Fitting a minibinder to a helical face of anthranilate phosphoribosyltransferase

How does a small protein hold on to a surface that is partly oily and partly charged? Our target, anthranilate phosphoribosyltransferase from Cyanophyceae, presents helices on which hydrocarbon side chains lie among arginines, histidines and acids. Covering hydrocarbon generally pays, but stripping water from a charge is costly unless a partner takes its place.

Here is the target: MQSGTPTHSMPLEELIEQILNSHSITRDEEHRLVSALSGSIAMDEDLQAAIQRIFYGMRHGLLNVVD

And here is our starting binder, of 94 residues: SPSDYKIVARADVTRSDGKTYDLMVVIPDEAYENGDLEGAAIVALNEDGELVFNKSYEDFDDSVRDILKSIDWSDSDTADISKEAAEVIIAAAQ

Co-folded model of the target and the binder:
């Protein structure tokens, strides 16, 4: 049974696109990205680059970090 | 859920060459709740957001494992890692 998707059950690619398009990231979403980095050494290069863009944006104030 | 990680410690480290790193000690939620330090991993990102270090507990030497044991795991907030401890961790990544 599928209805509205909570953030933690959303595919990682969709989550990343949503963050980049909205220019906003929540702390839960940050934790999901850290989990993805920690759980896989063989992550797809495009996915890793997108995650890199998000962390760069957070560090340099280009994304709105919300609670 | 068991696939999620908690950030239990963090440091923003600037080395003598001026390069900076965002260093995070992470642990799966289940391991955290069980006090299972061996579930921990360390990740480090450079200023460009690139992953420059990702090692699990089983790959750590004794100096890094001692640092992990010094973290107050009972606190629900993210702990600060000392600069000296963070330098040991980054050196181990070399």
């Amino acid at each position: 049974m599928q209805s509205g998707t909570p953030t933690h059950s959303m595919p990682l690619e969709e989550l990343i696109e949503q963050i980049l398009n909205s220019h906003s990231i929540t702390r839960d979403e940050e934790h999901r990205l850290v989990s993805a980095l920690s759980g896989s050494i063989a992550m797809d290069e495009d996915l890793q680059a997108a995650i890199q863009r998000i962390f760069y944006g957070m560090r340099h104030g280009l994304l709105n970090v919300v609670d | 859920s068991p696939s999620d990680y908690k950030i239990v410690a963090r440091a923003d480290v600037t080395r003598s060459d001026g390069k900076t790193y965002d260093l995070m000690v992470v642990i799966p939620d289940e391991a955290y709740e069980n006090g299972d330090l061996e579930g921990a991993a360390i990740v480090a990102l450079n200023e460009d957001g690139e992953l420059v270090f990702n090692k699990s507990y089983e790959d750590f030497d004794d100096s890094v494992r001692d640092i992990l044991k010094s973290i107050d795991w009972s606190d629900s907030d993210t702990a600060d890692i000392s600069k000296e401890a963070a330098e040991v961790i980054i050196a181990a990544a070399q």

Every structure and effect described here rests on computed prediction rather than measurement. Each trial alters the best design so far, which we call the template.

We begin with two substitutions in the binder's loops, D4Y and E50K. The starting design has no reliable placement on the target, so we cannot say what either acid touches. One would expect this variant to bind more tightly than the start. Y4 now lies against target H8 and H31, and K50 against target Q52. Either the added packing or the altered charge could be responsible. Both substitutions enter the template.

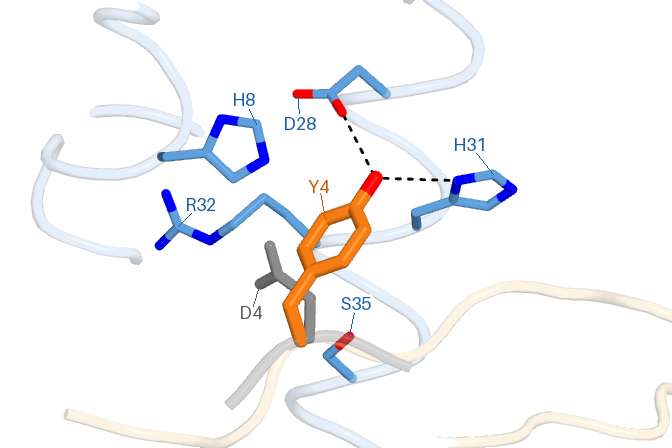
D4Y, with the old side chain in gray, the new one in orange, and target residues including H8 and H31 in blue. Each close-up shows one of several predicted models, with close polar atoms joined by dashes; the text follows the consensus of the predictions, so the two can differ.

Next is G49D, at a loop glycine that grazes target Q52, F55 and Y56. With it in place, the target is predicted to be engaged far worse than by the template. The binder no longer finds a definite position. Perhaps the loop needs glycine's backbone freedom, or has no room for a carboxylate. We keep glycine.

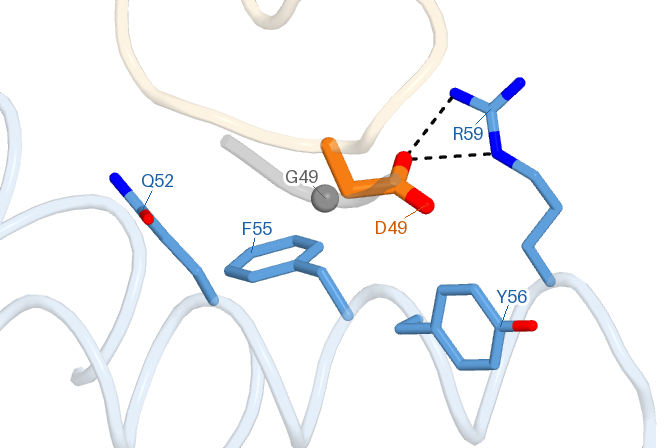
G49D beside target Q52, F55, Y56 and R59.

Binder V26, on the second strand, rests on target V34, while loop residue D48 makes a backbone hydrogen bond to target Q52. Consider V26T with D48L, a pair expected to worsen binding greatly. No dependable complex emerges. A hydroxyl in an oily contact could be costly, as could a leucine in a polar loop, but we cannot separate the two. Neither is kept.

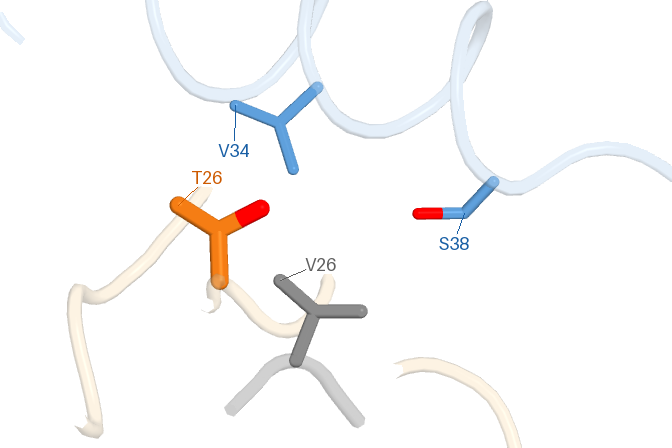
V26T, laid onto the template's pose, with target V34 and S38.

E47K reverses the charge of a loop residue that brushes target Y56, R59 and H60. In this variant, the modelled bond with the target is about as strong as in the template. K47 leans on R59 and makes a backbone hydrogen bond to H60. Elsewhere, binder K6 and I7 gain contacts with target H31, and binder S76 with target R27. Placing lysine beside arginine may offset these gains. The template stands.

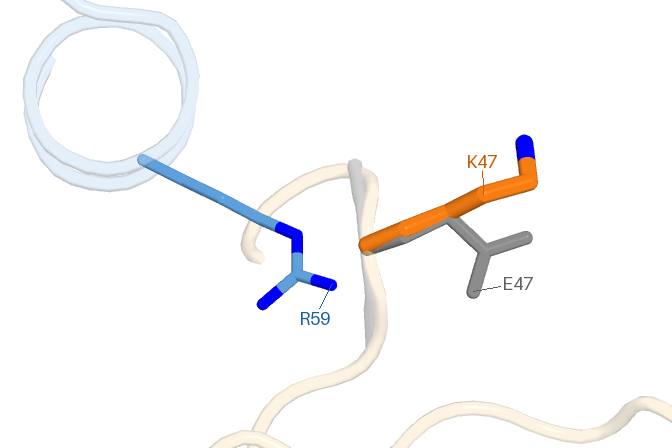
E47K next to target R59.

On the first strand we try R10K and D12R together. Binder R10 forms a salt bridge with target E30, close to the like charge of target R27, and binder D12 pairs with target R59. With these substitutions, the binder appears in the prediction to hold less tightly. K10 keeps the same neighbors, but R12 sets a positive charge against R59, which now pairs with binder D22. Repulsion is a plausible cost, and we drop the pair.

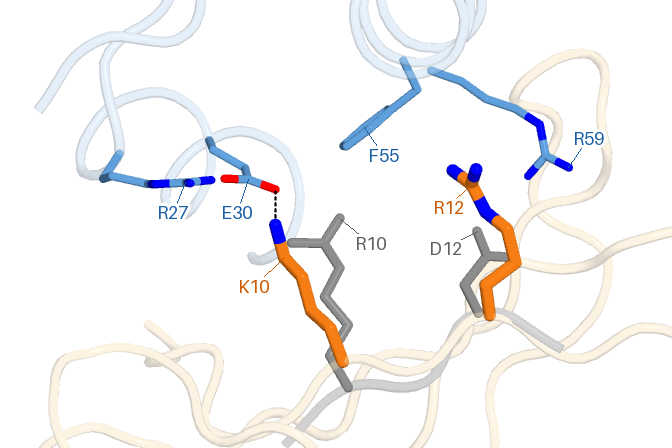
R10K and D12R with target R27, E30, F55 and R59.

Now take R10K alone, changing only the partner of target E30. It is computed to be strongly unfavorable for binding, and the binder's placement becomes uncertain. Arginine's broad charged group may matter, yet lysine kept the salt bridge in the double variant, and the contacts do not explain why it fares worse alone. Arginine stays.

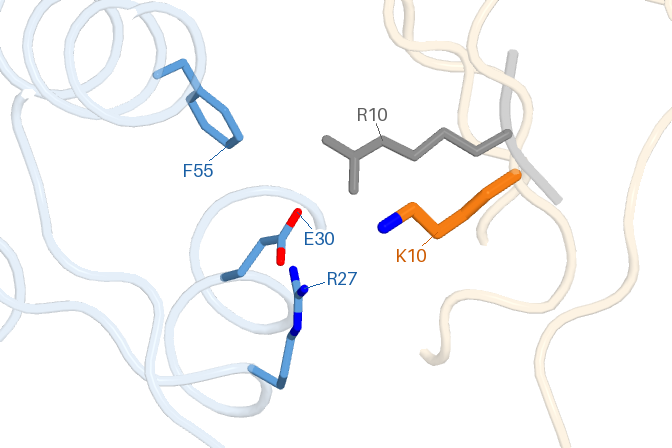
R10K with target R27, E30 and F55.

Y4K replaces the binder tyrosine lying against target H8 and H31. One would expect this variant to bind more weakly than the template. The lysine makes no lasting contact, which suggests that the flat ring contributes something beyond removing the original negative charge. We retain tyrosine.

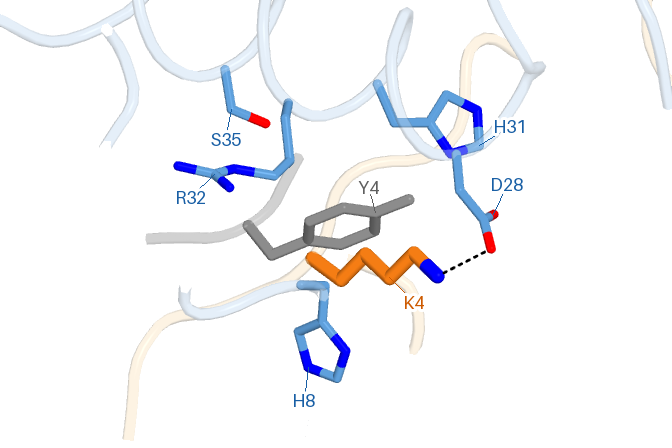
Y4K near target H8, D28, H31, R32 and S35.

I7Q alters a first-strand isoleucine nestled among target E30, H31 and V34. With glutamine in place, the predicted engagement is far worse, and no clear arrangement of the two proteins remains. A polar amide is probably a poor substitute for branched hydrocarbon here, so I7 stays.

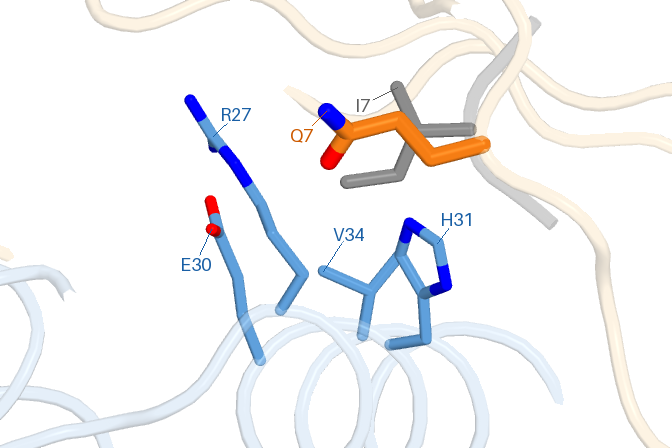
I7Q among target R27, E30, H31 and V34.

On the second strand, binder D22 just reaches target R59, and binder M24 sits against target V34. Consider D22V with M24I, which together are predicted to weaken binding sharply. The complex is too uncertain to read. Losing an acid near arginine may hurt, or isoleucine may fit less well than flexible methionine. We take neither forward.

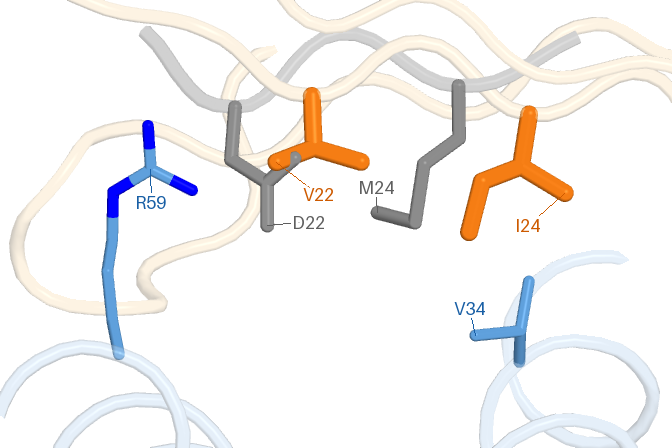
M24I and D22V with target V34 and R59.

D12E lengthens the binder acid that pairs with target R59. In this variant, the computed association is weaker than in the template. The salt bridge survives, so the contacts offer no explanation, though a longer side chain may cost more to hold still. We keep aspartate.

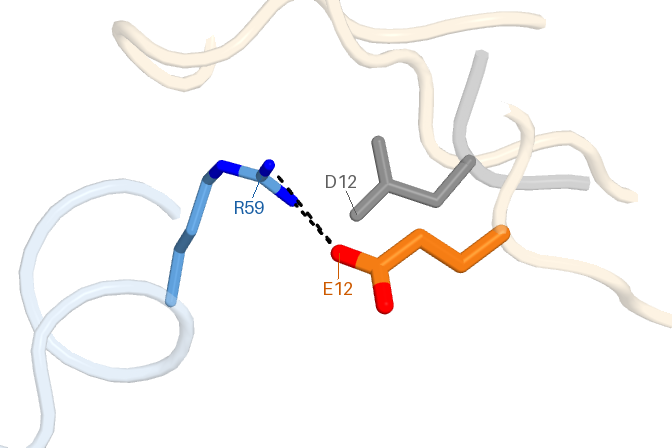
D12E beside target R59.

V26I adds a carbon to the binder valine resting on target V34. With it, the binder is predicted to hold the target more tightly. I26 still meets V34, while binder K6 settles against target H31 and binder I7 gains a backbone hydrogen bond to that histidine. Those extras also appeared with E47K without net benefit, so fuller packing at V34 may be the better explanation. V26I joins the template.

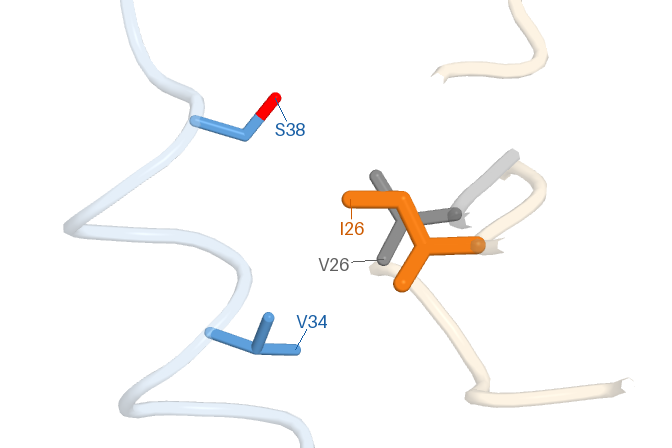
V26I with target V34 and S38.

On the third strand, A41V enlarges an alanine that only skims target S38. The substitution is predicted to be highly favorable for binding. V41 now presses on S38, as do binder Y5 and I26, and binder V43 meets target L37. Binder R10 is no longer close to target R27, although binder N54 loses a hydrogen bond to the S38 backbone. Filling a small gap seems to seat the whole sheet better, and we carry A41V forward.

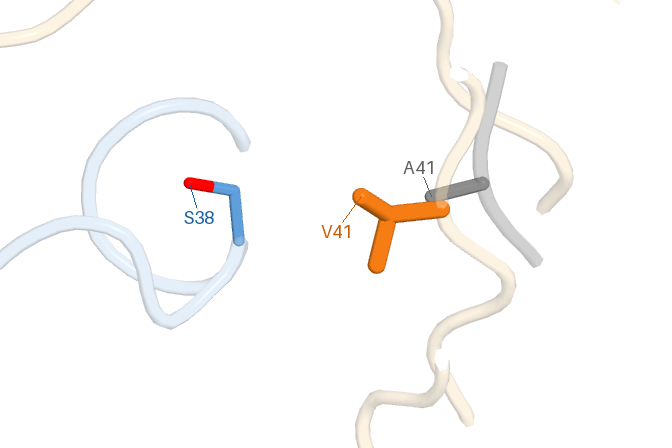
A41V beside target S38.

L45V shortens a third-strand leucine that touches target F55. One would expect this variant to bind about as tightly as the template. Valine still reaches the ring, and binder M24 now touches it too, perhaps making up for the lost bulk. The template keeps leucine.

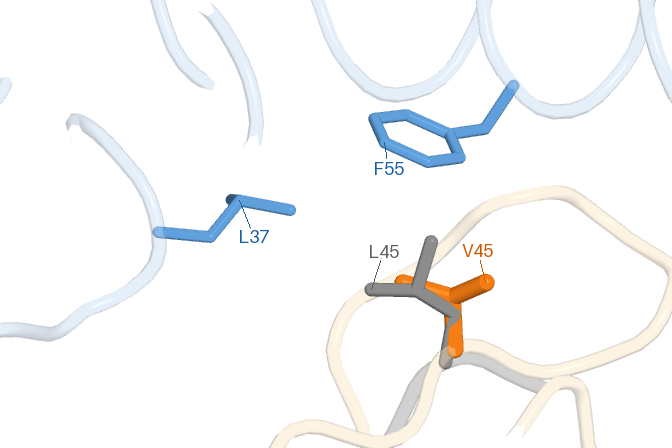
L45V with target L37 and F55.

L45F puts an aromatic ring at that same contact with target F55. With it in place, modelled engagement is far worse. F45 reaches target V34, L37 and F55, and binder T20 gains a hydrogen bond to target R59. But binder Y4, Y5 and M24 lose their packing against target R32, S38 and V34, respectively, and binder R10 again approaches target R27. The ring probably wins local contacts by levering the rest out of position. We discard it.

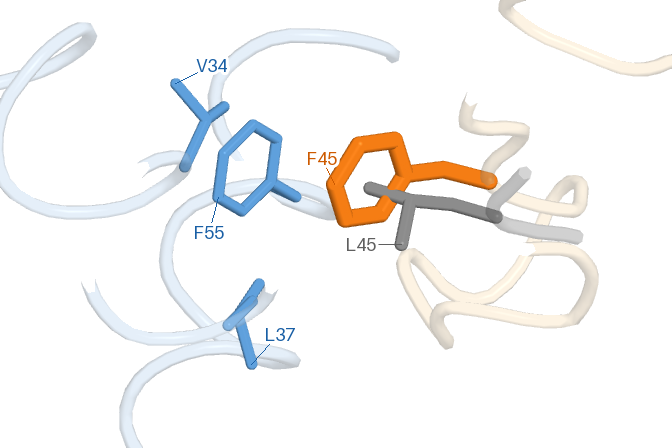
L45F among target V34, L37 and F55.

Loop residue L51 of the binder makes glancing contact with target L37. Consider L51F, which is expected to worsen binding severely. We get no trustworthy complex to inspect. The ring may crowd the interface or disturb the loop, but such a light contact leaves the cause unclear. Leucine remains.

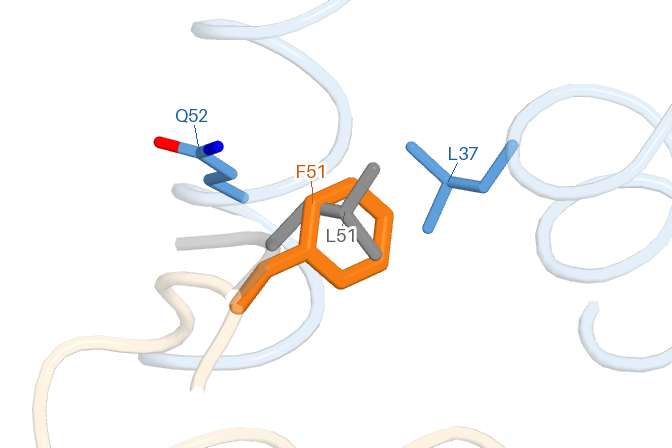
L51F near target L37 and Q52.

R10Q and L45I together change the binder's salt bridge to target E30 and its contact with target F55. In this variant, the predicted bond is far weaker, and the binder has no settled position. Since position 45 tolerates valine, while R10K alone fared badly, suspicion falls on losing arginine, though this trial does not isolate it. Neither substitution is adopted.

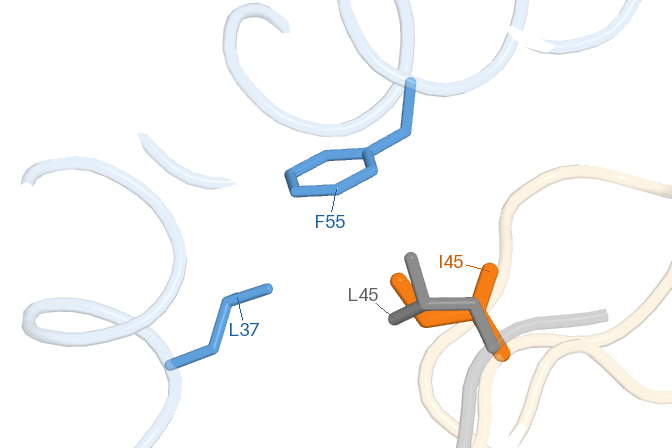
L45I, laid onto the template's pose, with target L37 and F55.

The best design overall therefore carries D4Y, V26I, A41V and E50K. It has a confidently modelled interface and is predicted to bind far better than the start.

Its sequence is: SPSYYKIVARADVTRSDGKTYDLMVIIPDEAYENGDLEGAVIVALNEDGKLVFNKSYEDFDDSVRDILKSIDWSDSDTADISKEAAEVIIAAAQ

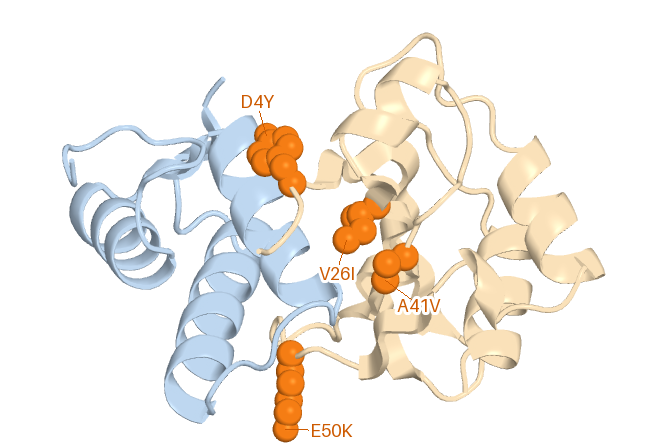
The final complex, with the target pale blue, the binder pale orange, and side chains that differ from the start as orange spheres.

So what does this target want? The predictions favor an aliphatic center, with binder I7, M24 and I26 around target V34, binder V41 on target S38, and binder V43 and L45 on target L37 and F55. Modest growth suits positions 26 and 41, while position 45 accepts leucine or valine. Around that center they favor a tyrosine at 4 against target H31, an arginine at 10 for target E30, an aspartate at 12 for target R59, and a glycine at 49 in the loop that meets target Q52. They disfavor a polar amide at 7, phenylalanine at 45 or 51, and even charge-preserving swaps in the two salt bridges.